Shaping a nanobody against a gamma-crystallin

The target is gamma-crystallin A-like isoform X1 from jawed vertebrates (Gnathostomata), or possibly one domain of it.

Target sequence: MGKIVFYEDRNFQGRSHECSNDAPNLQSHLGRCNSIQVENGWWMIYEYPNYKGYQYYLNKGDYPDYQRWMGYNDSVRSCRMIQPELQQLCDDNASASAASTGIKDVPVTSTG

Starting nanobody (VHH) sequence: EVQLVESGGGLVQAGGSLRLSCVASGITLGSHPTAWYRQPPGNERDWVATIEGEGKFYADSVKGRFTVSRDNAKNTLYLQMNSLEPEDTATYYCWDRENQIWGQGTLVTVSS

In silico complex, binder last:
């Protein structure tokens, strides 16, 4: 489960709202978002509800103002928990063989 | 001094491919997240992809078409862009969050 906390004011002040998963509409919880703390997981945050508008990637850490996530204003209205692409991780697992094989990555298991 | 230098941009036909490079000096890539952003003509800078350790993350509009990677020996970040569309036309920047620095950008123009 993920954990992200949105704050209305800079430097983690003001009203806050915590999400542990996707939220298509944050508007009913906060009128503005000027700082964010990501405790767990990787997140995509969006300017508008329903994952619309500019999007920003956030990993674990503190974002004391919206410039820290490269935002242009205090509008954050939806968020989605994301996962890293697994192709490279799949290669790492398969490379339990560790032998520097000339075999290209596992193309037929692209979903995995 | 800390510096990021992008290269590899140019004019390409729709459906084509390009690989962008971002050479870092003064910092070591791989110890913290590094990202690609793009700024289409007349628009704001938009997140494209991030690499964090072995994890790779992509904006919705480029998922499946773009691949971010890093060569630690060359201290270089790459963005492989396939199946390019005219909407991918933009100046592409690499960005290092730890030092909060941008490169100078490299222009990609995709003609129909």
């Amino acid at each position: 489960m993920g954990k992200i906390v949105f704050y209305e004011d800079r430097n983690f002040q003001g009203r806050s709202h915590e999400c542990s998963n996707d939220a298509p509409n944050l508007q009913s919880h906060l009128g503005r978002c000027n700082s964010i703390q990501v405790e767990n997981g990787w997140w995509m945050i969006y300017e508008y509800p329903n994952y619309k508008g500019y999007q920003y990637y956030l990993n674990k850490g503190d974002y004391p103002d919206y410039q820290r996530w490269m935002g242009y204003n205090d509008s954050v209205r939806s968020c989605r928990m994301i996962q890293p692409e697994l192709q490279q991780l799949c290669d790492d697992n398969a490379s339990a063989s560790a032998a520097s094989t000339g075999i290209k990555d596992v193309p037929v298991t692209s979903t995995g | 001094e800390v510096q990021l230098v992008e290269s590899g941009g140019g004019l390409v036909q729709a459906g084509g491919s390009l690989r962008l490079s971002c050479v870092a000096s003064g910092i070591t890539l791989g110890s913290h997240p590094t990202a690609w952003y793009r700024q289409p003509p007349g628009n704001e800078r938009d997140w494209v992809a991030t690499i964090e350790g072995e994890g790779k993350f992509y904006a919705d509009s480029v998922k499946g078409r773009f691949t971010v990677s890093r060569d630690n020996a060359k201290n270089t970040l790459y963005l492989q862009m396939n199946s390019l569309e005219p909407e991918d036309t933009a100046t592409y920047y690499c960005w290092d969050r730890e030092n909060q620095i941008w490169g100078q950008g490299t222009l990609v123009t995709v003609s129909s």

The site spans strands and loops of the target, where Trp42, Tyr57, Met70, Ile82 and Pro84 offer aromatic and nonpolar surface, and Gln55 and Asn59 offer hydrogen bonds. The nanobody meets it with its framework and its CDR2 and CDR3 loops. Numbering is sequential along each chain and follows no antibody scheme.

All structures and binding changes here are computer predictions, not laboratory measurements. Each candidate is made from, and compared with, the best design so far, called the parent.

What does Glu52Asp do in CDR2, where the glutamate hydrogen-bonds to the target's Tyr57 and Asn59 and rests against the latter? Predicted affinity rises, and this candidate becomes the parent. Aspartate keeps the hydrogen bonds while giving up the packing against Asn59. With the same charge on a shorter side chain, it may lose less freedom of movement when held in place.

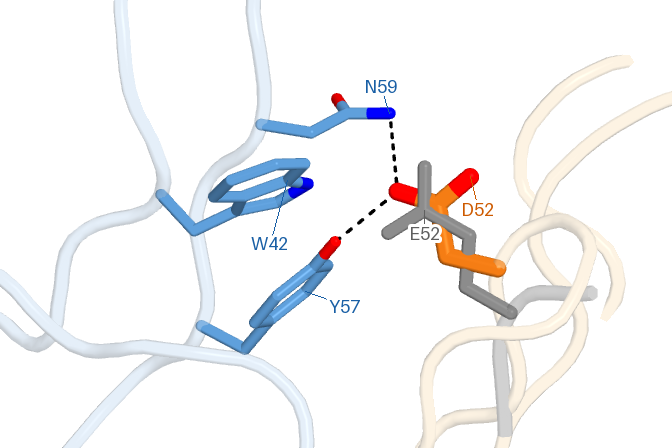
Glu52Asp, with the old side chain in gray, the new one in orange, and target Trp42, Tyr57 and Asn59 in blue. Throughout, dashed lines are the polar contacts of just the one model drawn; the description keeps to bonds found in a majority of the models.

How does Arg97Phe fare, replacing a CDR3 arginine that hydrogen-bonds to target Asn59 and Tyr63? Predicted affinity falls sharply, so the arginine stays. The candidate cannot be placed reliably on the target, leaving its contacts unknown. A phenyl ring has no way to reproduce arginine's hydrogen bonds, and its rigid bulk may also fit poorly.

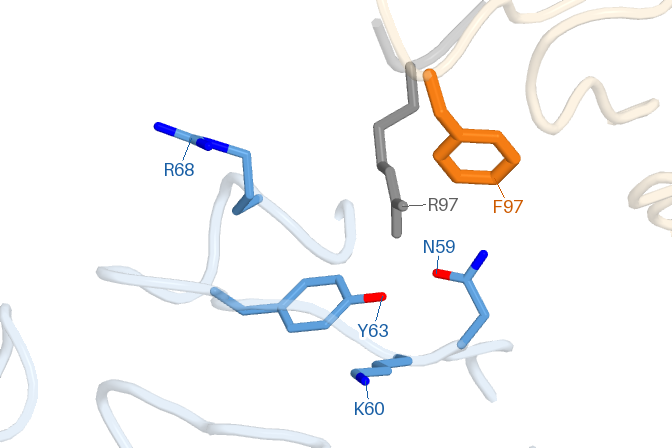
Arg97Phe laid onto the parent's pose, near target Asn59, Lys60, Tyr63 and Arg68.

What follows from Thr50Arg, at a CDR2 position that lies against target Tyr57? There is a large fall in predicted affinity, and the parent stands. No dependable bound arrangement emerges. A long, charged side chain is probably hard to accommodate where a small one meets the aromatic ring.

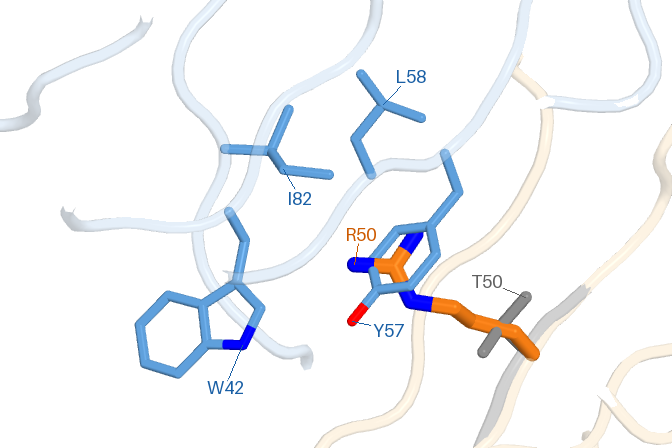
Thr50Arg superimposed on the parent's pose, with target Trp42, Tyr57, Leu58 and Ile82.

What about Thr50Val together with Glu98Asp? The threonine touches target Tyr57, while the glutamate, in CDR3, has no lasting contact with the target. Predicted affinity rises greatly, and both mutations pass into the new parent. Val50 still meets Tyr57, and Asp98 also lacks a steady partner. The nanobody shifts, bringing its Pro33 onto target Tyr57. Its Tyr37 leaves target Met70 to lie against Gln55 and hydrogen-bond to that residue's backbone, and its Glu44 stops packing against target Tyr54 and Tyr72. Valine has a methyl in place of threonine's hydroxyl, which plausibly suits the ring better, though this candidate alone cannot separate the two mutations.

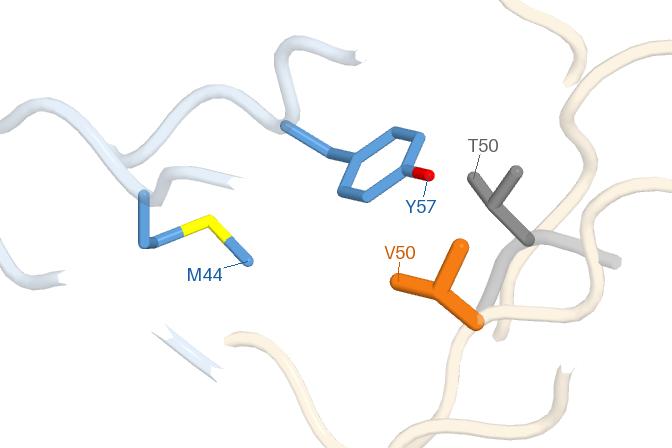
Thr50Val beside target Met44 and Tyr57.

What happens with Gly55Leu, at a CDR2 glycine that makes no consistent contact with the target? The result is a rise in predicted affinity, and the leucine is carried forward. It reaches target Trp42 and Pro84, probably covering nonpolar surface that glycine, with no side chain, leaves open.

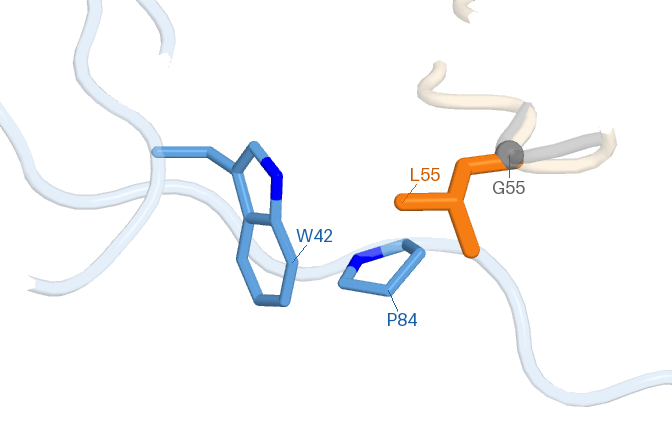
Gly55Leu with target Trp42 and Pro84.

How does Arg97Ile compare with the parent, whose arginine hydrogen-bonds to target Asn59 and Tyr63 and also leans on Tyr63? Predicted affinity falls, and the mutation is dropped. Isoleucine only grazes target Tyr57 and Met70, and the nanobody's Tyr37 loses its packing against target Gln55. The likely cost is the loss of arginine's polar contacts with little to replace them.

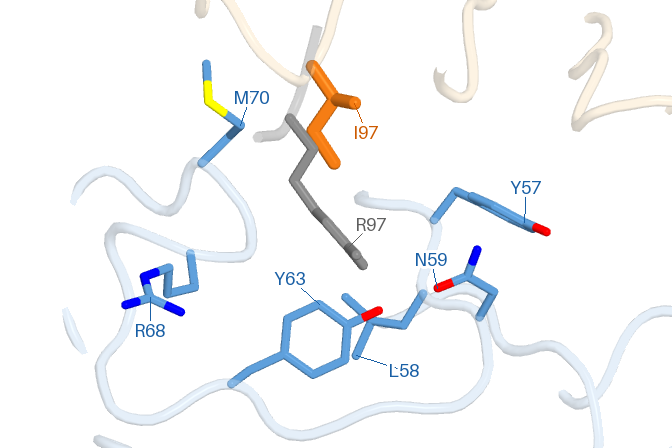
Arg97Ile among target Tyr57, Asn59, Tyr63 and Met70.

And Arg97Leu, at the same arginine facing target Asn59 and Tyr63? This candidate also falls in predicted affinity and is set aside. Leucine makes just a glancing contact with target Tyr57. Moving the branch point of a nonpolar side chain apparently does not make up for the missing reach and hydrogen-bond donors.

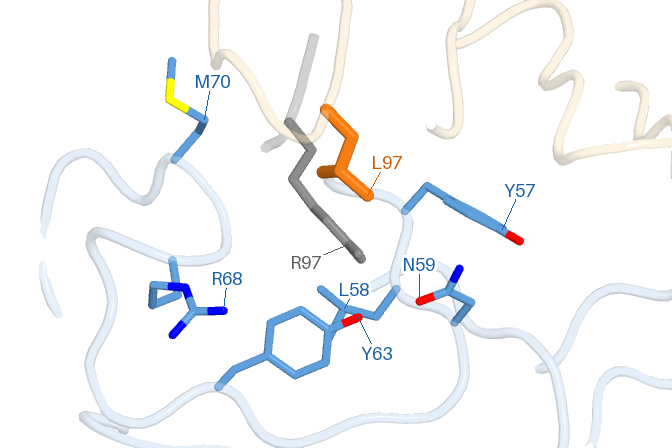
Arg97Leu among target Tyr57, Asn59, Tyr63 and Arg68.

What is the effect of Phe57Met in CDR2, where the nanobody's phenylalanine nestles among target Trp42, Tyr57, Ile82, Gln83 and Pro84? Predicted affinity falls steeply, and the parent keeps its phenylalanine. Of those partners methionine retains only Ile82, although elsewhere the nanobody's Arg97 gains contact with target Tyr57. A slim, flexible chain seems unable to fill the space as a broad ring does, even though both are hydrophobic.

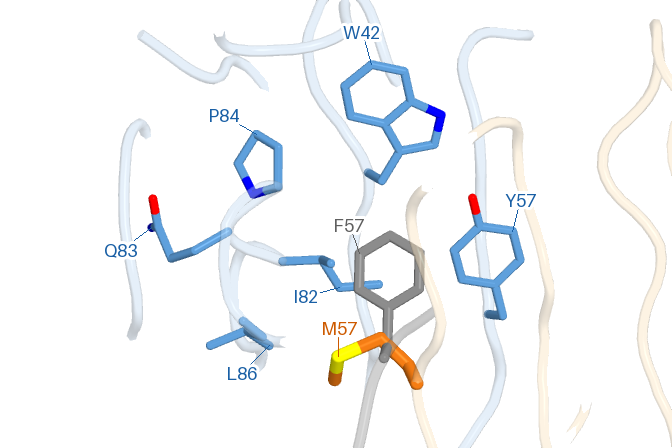
Phe57Met with target Trp42, Tyr57, Ile82, Gln83 and Pro84.

What comes of pairing Pro33Leu in CDR1 with Leu55Phe in CDR2? In the parent, the proline rests on target Tyr57 and the leucine on target Trp42 and Pro84. With both changed, predicted affinity falls, and neither mutation is kept. The new residues touch the same partners as the old ones, so the contacts do not explain the loss, and either mutation could be responsible.

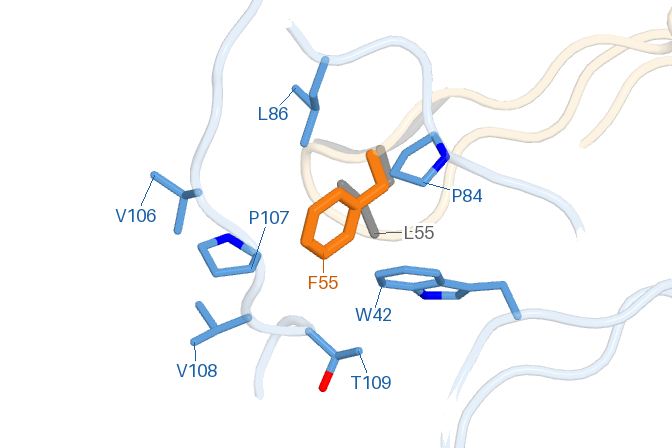
Leu55Phe near target Trp42, Pro84 and Leu86.

How do Ser31Asn and Gln100Lys fare together? The CDR1 serine has no regular target partner, while the CDR3 glutamine hydrogen-bonds to the backbone of target Gln67 and lies against Met70. Predicted affinity is about level, and the parent is retained. Asn31 finds no steady contact either, and Lys100 keeps the Met70 contact without the hydrogen bond. That bond may be worth little, unless the two mutations offset each other.

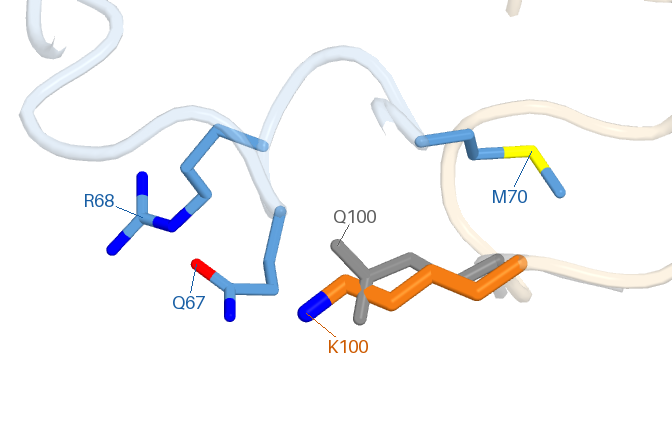
Gln100Lys beside target Gln67, Arg68 and Met70.

What does Arg97Thr do, putting a small polar residue where arginine bonds to target Asn59 and Tyr63? It brings a fall in predicted affinity, so the arginine remains. Threonine makes no sustained contact with the target, and the nanobody's Tyr37 no longer packs against target Gln55. Polarity alone appears insufficient when the side chain is too short to reach its partners.

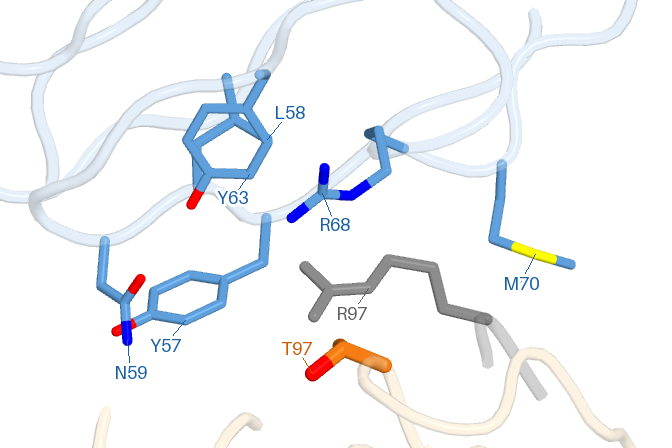
Arg97Thr with target Tyr57, Asn59, Tyr63 and Met70.

What if Phe57Leu replaces the ring that sits among target Trp42, Tyr57 and Ile82 through Pro84? Predicted affinity falls a long way, and the candidate is discarded. Leucine holds on to target Tyr57 and Ile82 only, and the nanobody moves. Its Tyr37 trades target Gln55 for Met70, its Asp46 loses a hydrogen bond to Gln55, and its Glu44 meets target Tyr72. This suggests that the ring helps set the position of the whole binder.

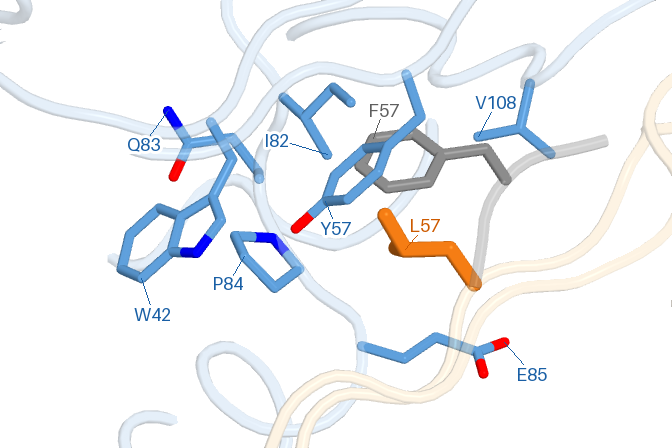
Phe57Leu amid target Trp42, Tyr57, Ile82, Gln83 and Pro84.

Where does Leu55Met lead, given that the leucine lies on target Trp42 and Pro84? Predicted affinity is essentially unchanged, and leucine stays in the parent. Methionine touches the same residues, so this patch seems to accept either medium-sized hydrophobic side chain.

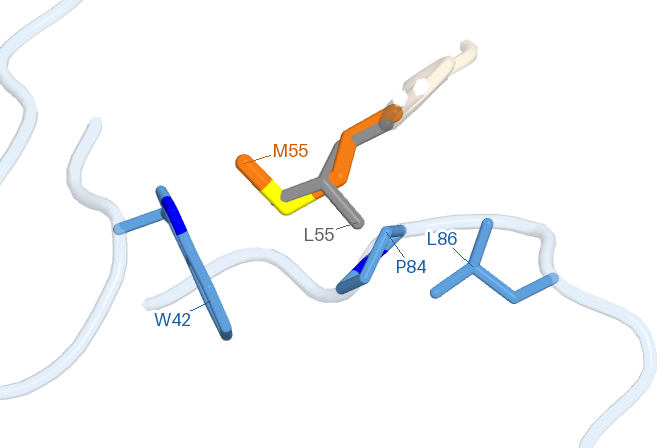
Leu55Met next to target Trp42, Pro84 and Leu86.

What happens when Leu55Tyr and Phe57Tyr come together? Both original residues touch target Trp42 and Pro84, and the phenylalanine also meets target Tyr57, Ile82 and Gln83. The fall in predicted affinity is large, and neither mutation is adopted. The modelled complex is too uncertain for contacts to be read. Extra bulk or hydroxyl groups may be unwelcome on this largely nonpolar patch, but the loss cannot be assigned to either tyrosine alone.

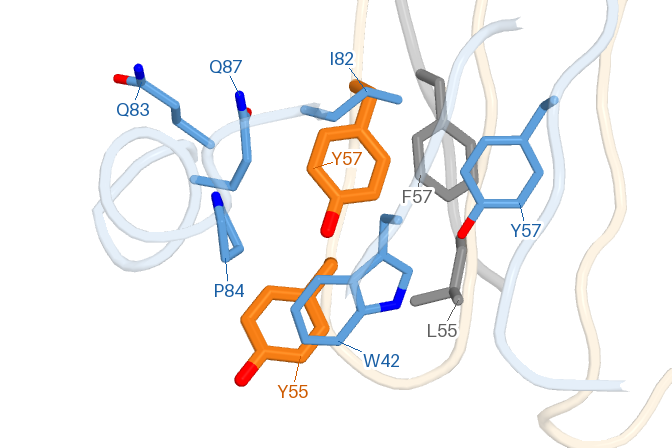
Leu55Tyr and Phe57Tyr with target Trp42, Tyr57, Ile82 and Pro84.

How does Val50Thr fare, returning the starting residue to the spot where valine meets target Tyr57? Predicted affinity falls heavily, and valine is kept. Threonine still touches Tyr57, but the nanobody's Tyr37 loses its packing against target Gln55. Because the nanobody's Asp98 is unchanged, this candidate isolates position 50 and points to valine as the main source of the earlier paired gain. Burying threonine's hydroxyl without a good partner is a plausible cost.

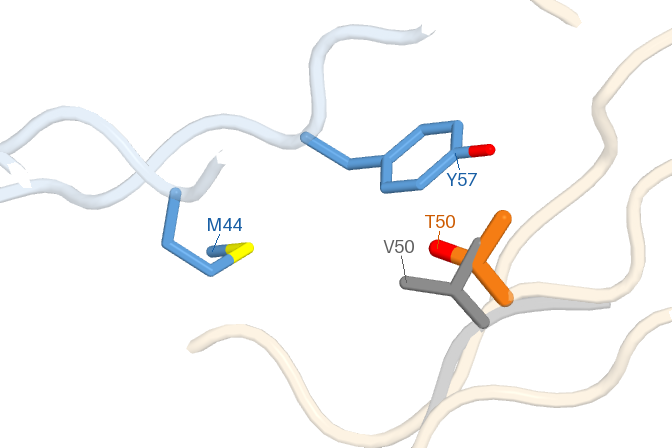
Val50Thr beside target Met44 and Tyr57.

What does Phe57Asn do at the ring's seat among target Trp42, Tyr57, Ile82, Gln83 and Pro84? Predicted affinity falls far below that of the parent, which stays in place. Asparagine touches only Ile82, and the nanobody shifts. Its Pro33 leaves target Tyr57 and its Tyr37 leaves target Gln55, while its Glu44 and Arg45 engage target Tyr72 and its Asp46 meets target Tyr54. A small polar amide is probably a poor match for this surface in both size and chemistry.

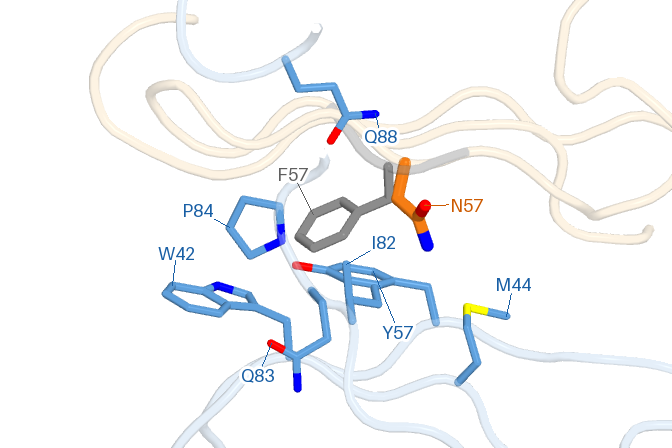
Phe57Asn with target Trp42, Met44, Tyr57, Ile82 and Pro84.

The best design overall carries Thr50Val, Glu52Asp, Gly55Leu and Glu98Asp. Its predicted affinity is far above that of the starting nanobody, and its interface is modelled with confidence.

Final sequence: EVQLVESGGGLVQAGGSLRLSCVASGITLGSHPTAWYRQPPGNERDWVAVIDGELKFYADSVKGRFTVSRDNAKNTLYLQMNSLEPEDTATYYCWDRDNQIWGQGTLVTVSS

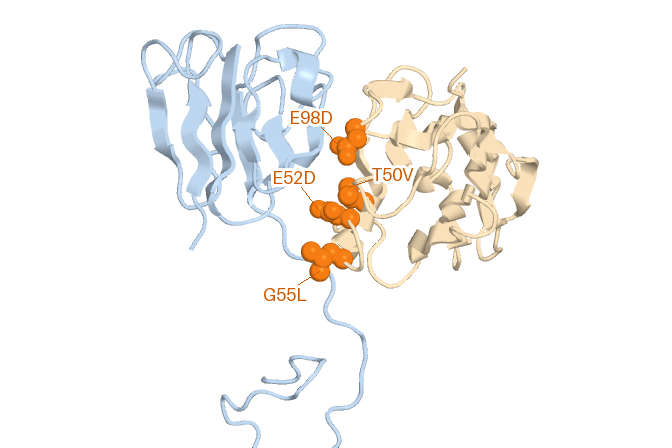
The final complex, with the target in pale blue, the nanobody in pale orange, and side chains that differ from the start as orange spheres.

What does this target want from a binder? The predictions favor a closely fitted, mostly nonpolar CDR2. That means a compact valine at 50 against target Tyr57, leucine or methionine at 55 over target Trp42 and Pro84, and phenylalanine at 57 among target Trp42, Tyr57 and Ile82 through Pro84. Alongside these they favor polar groups of suitable length: a short aspartate at 52 for target Tyr57 and Asn59, and a long arginine at 97 for target Asn59 and Tyr63. The nanobody's Tyr37, Asp46 and Trp47 meet target Gln55, and its Trp95 and Trp102 cover target Met70, though no candidate tests these positions.

The predictions disfavor threonine or arginine at binder position 50, methionine, leucine or asparagine at 57, and nonpolar or short side chains at 97. They also go against Pro33Leu with Leu55Phe, and against tyrosines at both 55 and 57, although these are known only as pairs.